# Sequence changes in a minibinder against UPF0102 protein AUJ89_02515

The target is UPF0102 protein AUJ89_02515 from unclassified Candidatus Omnitrophota.

Target sequence: MAKTKEVGRWAECIAAHFLNIKGFKILSRNFNTRFGEIDIVAQGDGVIAFVEVRFRGKGSYLLPEETITYKKQQRIKTAASIYMNSFDLTDANVRFDVICVSKDKWFMLPNVRHIVDAF

Starting binder sequence: METPEERYERQVRASREFIRKHPGTKAGEMARRVLEALLEDPEFYIKYRIQLEVDEDGELFMFFLENAQ

In silico complex, binder last:
């Protein structure tokens, strides 16, 4: 079973710290629209990155390429368009990233993987 | 026995020392961003410390390690 909303917020917190330490500026967290939502909007690497955060509590799950359905990707892209228009950022280069936060139940060690340009 | 708060303070001091020893480097700039994060959110970093590792290809990895209670 997927973790509670508290686990999702924990993973998002980790992802936000990770992005800050990498030099990204966090522009928004939990940007919601009726058409979709974005976990983190960040600026860095010359782009506006729209970041989906994923949490994996078990190492037996596979890996980033199976994590986001086409339908979910389209919802994120729709929310991103709304964000860009709302903040007058239509000239900016955009990128869609995934941050996968994993935690082995044996070690209690969050492992953060940043998948640049994931979709 | 080192408390989580003492471990956090040690990490802050270590970050400052690293920045001083590595001026103008990518590693030093990363350490500066780590220090800024530590100072901005002490409660989070009392719970978790950051460990930076470099693999054989020169790629930098970050791990968030839970401090002992």

All structures and effects on binding are computed predictions, not measurements.

## I50->F

Binder I50, in strand 1, only grazes target I21. With I50->F in place, the binder is predicted to bind better than the starting design, and this candidate becomes the reference, the best design so far, on which further changes are made.

F50 rests against target I14. Binder M30, L52 and F64 gain contacts with target K22, I21 and V101 respectively, while binder V34 leaves I21. The larger ring may help seat this design on the hydrophobic surface.

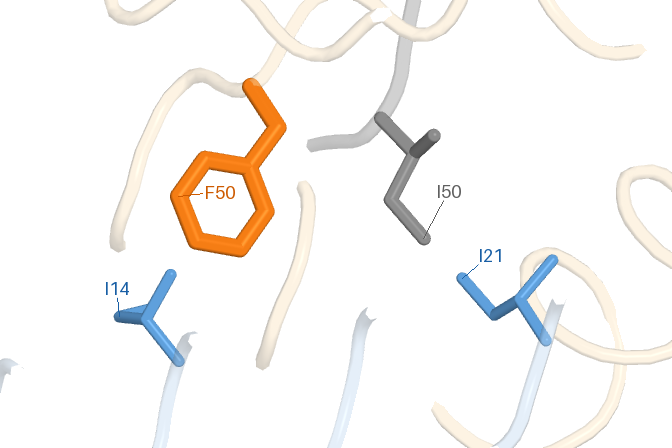
I50->F beside target I14 and I21, with the old side chain gray, the new one orange and target residues blue. These views use one predicted model apiece and draw its polar contacts as dashes; the text follows the consensus of the predictions, so the two can differ.

## M30->Q and Y45->F

Binder M30 in helix 2 lies against target K22, and Y45 in helix 3 contacts and hydrogen-bonds to target H17. If tested, this candidate is expected to come out behind the reference, which is kept. No reliable binding arrangement emerges. Losing either methionine packing or the tyrosine hydroxyl could contribute.

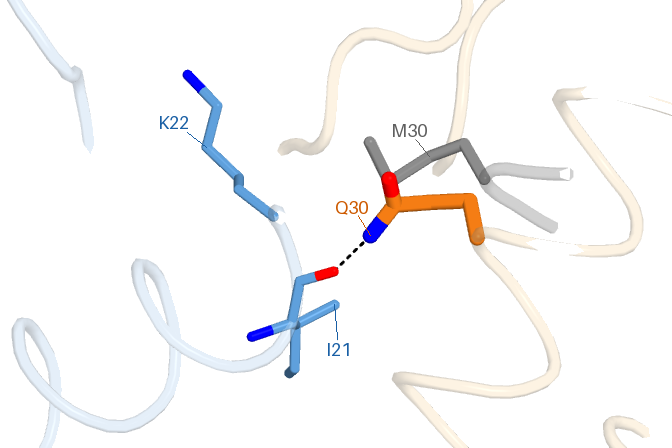
M30->Q beside target I21 and K22.

## Y45->N, Y48->P, L52->V and A68->N

In binder helix 3, Y45 hydrogen-bonds to target H17 and Y48 brushes target W10. L52 in strand 1 meets target I21, while loop residue A68 has no stable contact. Swapped into the reference, these changes greatly impair predicted binding and are dropped. The binder's placement is uncertain. Proline may disrupt the helix, and the shorter side chains may lose reach.

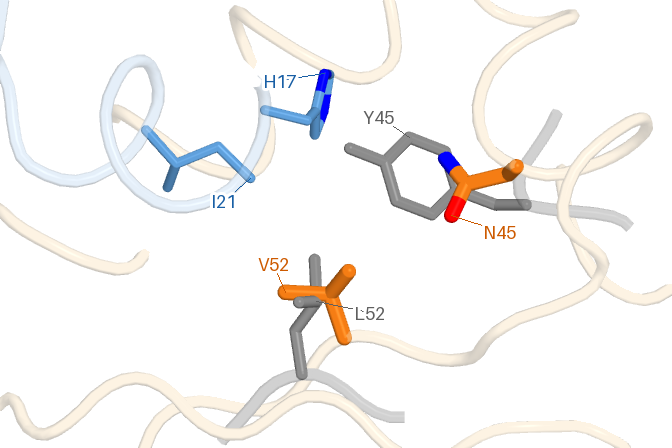
Y45->N and L52->V with target H17 and I21.

## F44->E, Y45->F, F63->M and A68->P

Binder F44 and Y45 in helix 3 both touch target H17, F63 in strand 2 touches target P110, and A68 lacks a steady partner. By the model's reckoning, this candidate binds far more weakly than the reference and is set aside. Its geometry is unresolved, but removing two aromatic rings and adding a charge plausibly costs nonpolar packing.

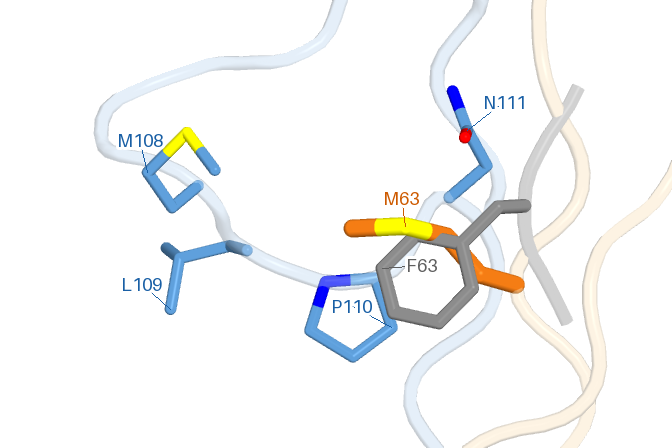
F63->M overlaid on the reference pose, with target M108, L109, P110 and N111.

## M30->Q

This candidate changes only binder M30, which rests on target K22. Bearing M30->Q, the binder is predicted to bind far less strongly, so the reference keeps methionine. No dependable pose is available to explain why the more polar side chain fares so poorly in this sequence.

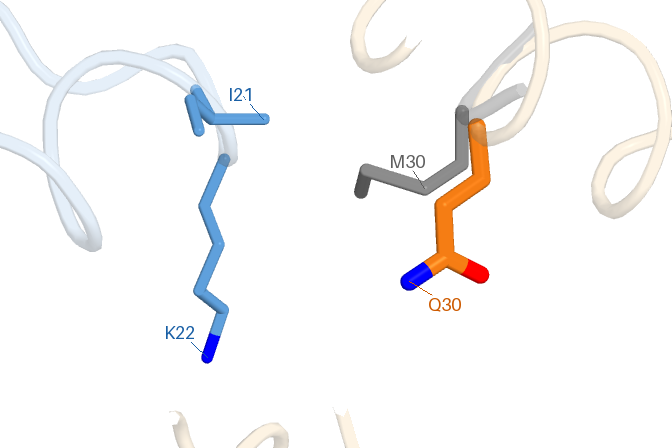
M30->Q overlaid on the reference pose, with target I21 and K22.

## M62->K and Q69->W

Binder M62 in strand 2 lies against target F18 and V112, and its backbone hydrogen-bonds to that of target N111. Terminal Q69 makes no lasting contact. Predicted engagement of the target wanes sharply, and neither change is kept. The complex cannot be placed reliably. A charged lysine probably suits this hydrophobic patch poorly, although its effect is not isolated.

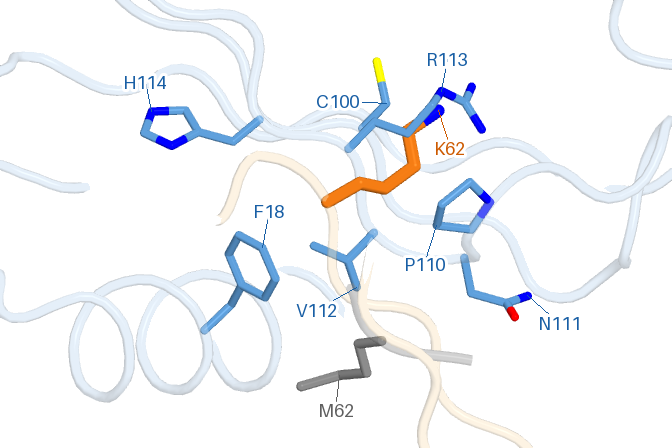
M62->K overlaid on the reference pose, with target residues including F18, N111 and V112.

## F61->H and Q69->E

Binder F61 in strand 2 sits on target P110, while Q69 has no regular partner. With both changes in place, predicted binding is worse and the reference stands. Neither new residue holds a contact, and binder L52 loses target I21. The smaller, more polar histidine may cover proline less well.

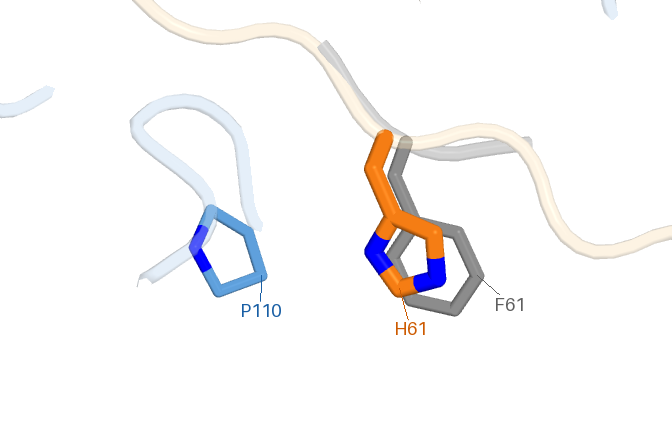
F61->H beside target P110.

## R49->G and F61->Y

Binder loop residue R49 has no stable target contact, and F61 touches target P110. If tested, this candidate is expected to come out about level with the reference, which is retained. Y61 still meets P110 and G49 remains unengaged, suggesting that an added hydroxyl is tolerated when the ring is preserved.

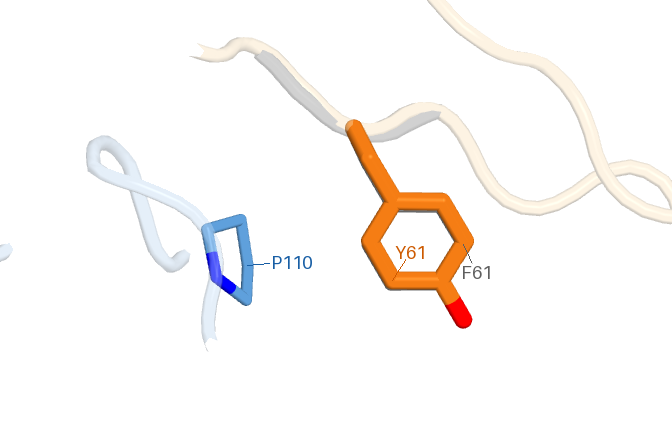
F61->Y beside target P110.

## M30->W, R33->N, Y48->M and F64->I

In binder helix 2, M30 and R33 touch target K22 and I21 respectively, while Y48 in helix 3 skims target W10. F64 in strand 2 contacts target W10, I14, V101 and N111, with a backbone hydrogen bond to N111. Swapped into the reference, the changes severely impair modelled binding and are discarded. No trustworthy pose results. Losing the broad F64 ring is one plausible cause among several.

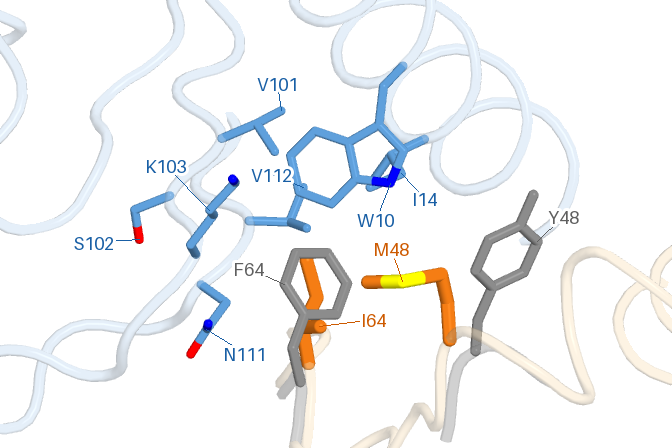
F64->I and Y48->M with target residues including W10, I14, V101 and N111.

## R33->D, F44->W, M62->R and Q69->I

Binder R33 meets target I21, F44 meets target H17, and M62 meets target F18 and V112. Q69 has no steady contact. By the model's reckoning, this candidate is a far weaker binder, and the reference is unchanged. Its placement is unclear. Charge reversal at 33, bulk at 44 or buried charge at 62 could each interfere.

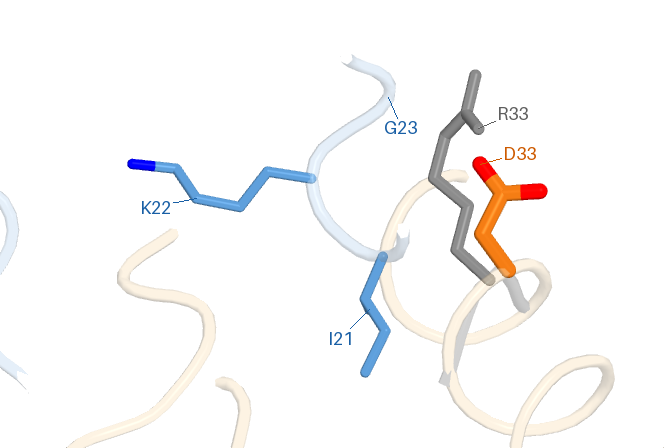
R33->D overlaid on the reference pose, with target I21, K22 and G23.

## R7->Q and M30->Q

Binder R7 in helix 1 makes no persistent target contact, and M30 lies against target K22. Bearing both substitutions, the binder is predicted to bind more strongly and becomes the reference.

Q30 hydrogen-bonds to the backbone of target I21, Q7 stays unengaged, and binder F64 loses target I14. The new bond may help, but M30->Q alone fares far worse. Adding R7->Q reverses that result, for reasons the contacts do not explain.

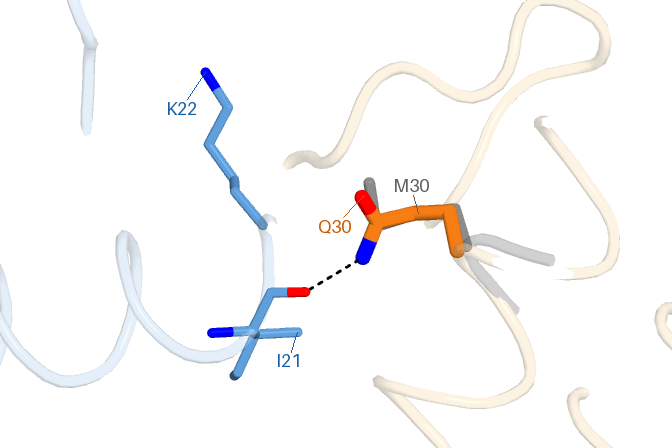
M30->Q with target I21 and K22.

## A37->L, L60->M, M62->Y and Q69->L

Binder A37 in helix 2 touches target I21. In strand 2, L60 contacts target F18, I21 and K22, and M62 contacts target F18, N111 and V112. Q69 lacks a stable partner. Computed engagement falls steeply, so the changes are dropped. No pose is reliable, though larger side chains may crowd the surface around target F18 and I21.

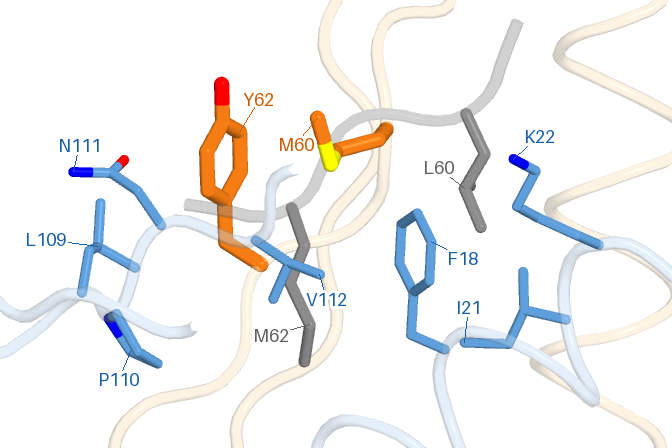
M62->Y and L60->M with target residues including F18, I21, K22 and V112.

## R33->S, F63->R, F64->S and E66->D

Binder R33 spans target I21 to G23 and hydrogen-bonds to the I21 backbone. F63 covers target L109 and P110. F64 meets target W10, V101, N111 and V112, with backbone hydrogen bonds to K105 and N111. Loop residue E66 grazes target K105. With these changes in place, predicted binding is far worse and the reference holds. The arrangement is unresolved, plausibly because much of the binder's packing surface is gone.

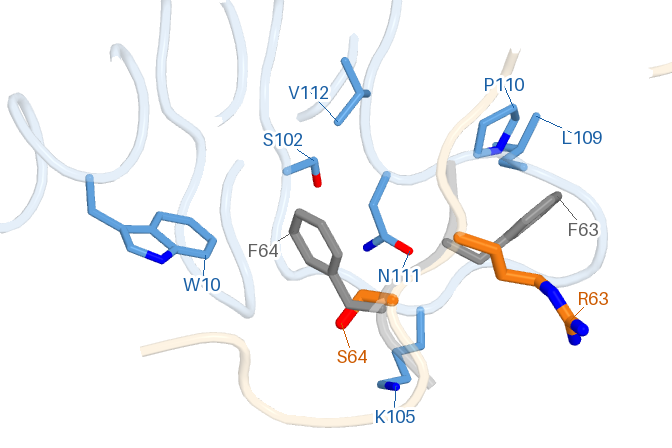
F64->S and F63->R overlaid on the reference pose, with target residues including W10, L109, P110 and N111.

## Q30->W, R33->Y, L60->F and Q69->T

Binder Q30 and R33 hydrogen-bond to the backbone of target I21, L60 nestles against target F18, I21 and K22, and Q69 is unengaged. If tested, this candidate is expected to finish far behind the reference, and it is not kept. No convincing pose forms. The aromatic rings may crowd this site while removing its hydrogen bonds.

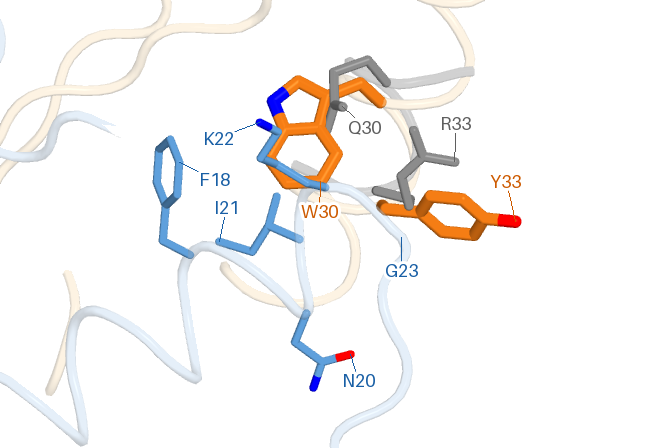
R33->Y and Q30->W overlaid on the reference pose, with target F18, N20, I21, K22 and G23.

## Y45->F and F61->Y

Binder Y45 touches and hydrogen-bonds to target H17, and F61 rests on target P110. Swapped into the reference, the pair impairs predicted binding and is dropped. F45 now meets target I21, Y61 keeps target P110, and binder F64 loses its backbone bond to target K105. Y45->F is the likelier cause, since F61->Y appeared tolerated earlier, but neither is tested alone.

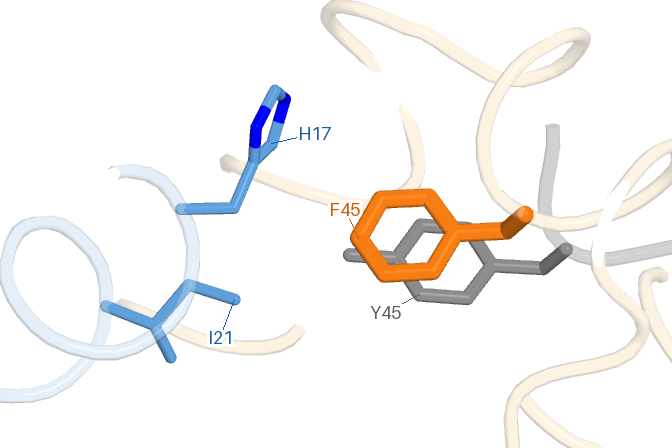
Y45->F beside target H17 and I21.

## L52->N and F64->L

Binder L52 contacts target I21, while F64 spans target W10, V101, N111 and V112. By the model's reckoning, this candidate binds far more weakly, leaving the reference in place. N52 only brushes I21, and L64 retains just its packing and backbone bond with N111. Reduced hydrophobic coverage at both sites probably accounts for the decline.

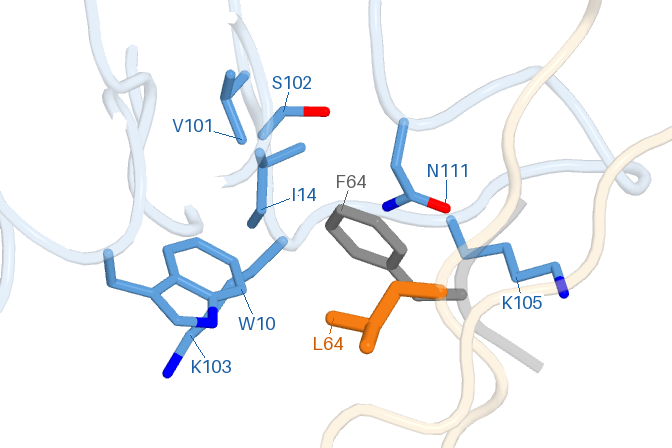
F64->L with target residues including W10, I14, V101 and N111.

## E36->K, E40->K, F50->I and F61->Y

Binder E36 and E40 in helix 2 have no stable target contacts. F50 touches target I14, and F61 touches target P110. Bearing these substitutions, the binder is predicted to bind more strongly and becomes the reference.

Neither lysine engages the target, I50 grazes I14, and Y61 stays on P110. Binder F44 gains target C13, and F64 regains target I14 but loses its bond to target K105. Binder Y45 releases target H17. Repacking or altered surface charge may help, but no single change can be credited. The ring at position 50 appears dispensable here.

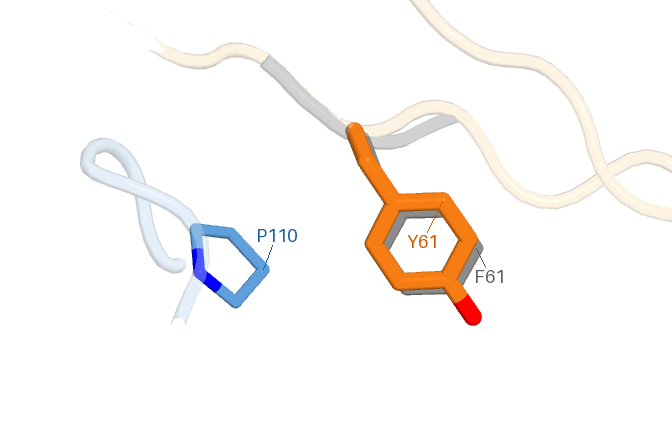
F61->Y with target P110.

## L60->E

Binder L60 in strand 2 lies against target F18, I21 and K22. Predicted engagement by the L60->E candidate wanes greatly, so leucine stays.

E60 forms a salt bridge with target K22. Binder Q30, A37 and L52 lose target I21, although V34 gains it, and binder D41 and Y45 pick up target H17. The ion pair apparently cannot replace leucine's hydrophobic packing.

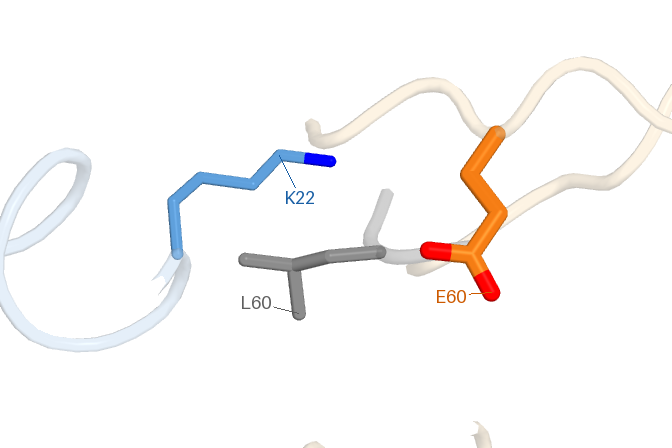
L60->E beside target K22, with the reference binder overlaid on the new pose.

## F63->I

Binder F63 in strand 2 covers target L109 and P110. With F63->I in place, predicted binding is worse, and phenylalanine is retained.

I63 only skims target K105 and N111. Binder F44 loses target C13 and I14, and Y48 loses target W10, while Y45 recovers target H17 and F64 gains target V112. The flat ring probably fits this target loop better than branched isoleucine does.

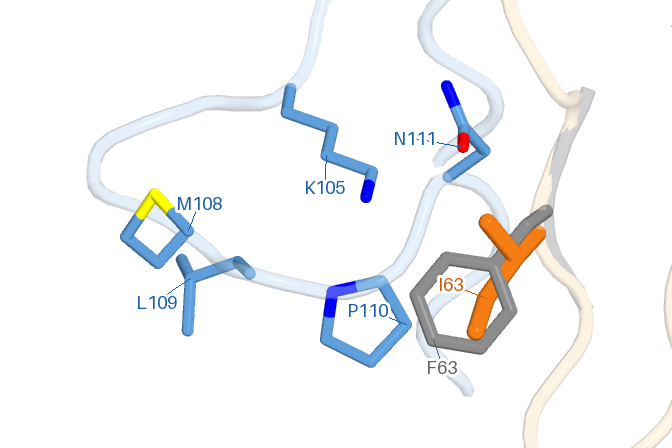
F63->I with target K105, M108, L109, P110 and N111.

## Final design and target preferences

The best design is the E36->K, E40->K, F50->I and F61->Y candidate, which inherits R7->Q and M30->Q and restores the original I50. It is predicted to bind far better than the starting design, with a confidently modelled interface.

Final binder sequence: METPEEQYERQVRASREFIRKHPGTKAGEQARRVLKALLKDPEFYIKYRIQLEVDEDGELYMFFLENAQ

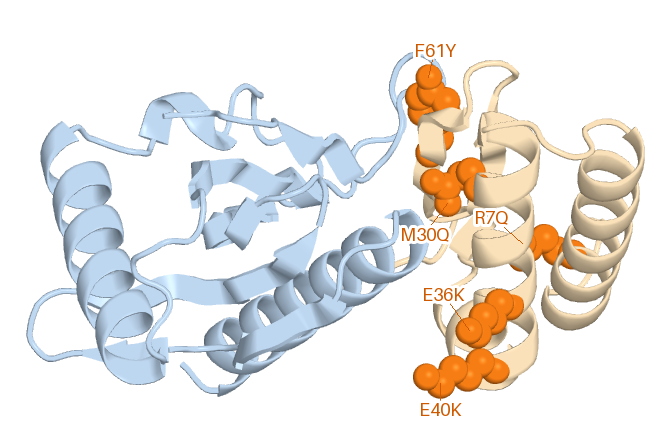
The final complex, with the target pale blue, the binder pale orange and side chains that differ from the start as orange spheres.

The predictions favor a hydrophobic binder strand 2, held by backbone hydrogen bonds from positions 62 and 64 to target N111. They favor leucine at 60 against target F18, I21 and K22, and methionine at 62 against target F18 and V112. Aromatic rings suit the other positions: phenylalanine or tyrosine at 61 on target P110, phenylalanine at 63 on target L109 and P110, and phenylalanine at 64 across target W10, I14 and V101.

Around target I21, the favored binder has a small A37, a nonpolar L52 and the hydrogen-bond donors R33 and Q30, with Q30 favored only alongside Q7. Binder F44 adds aromatic packing on target C13, I14 and H17, as Y48 does on target W10. Many of these preferences rest on grouped changes and remain tentative.

The predictions argue against charge at binder positions 60 and 62, removing the rings at 63 and 64, proline in helix 3, and added bulk around target I21. They favor preserving hydrophobic coverage over trading it for a salt bridge.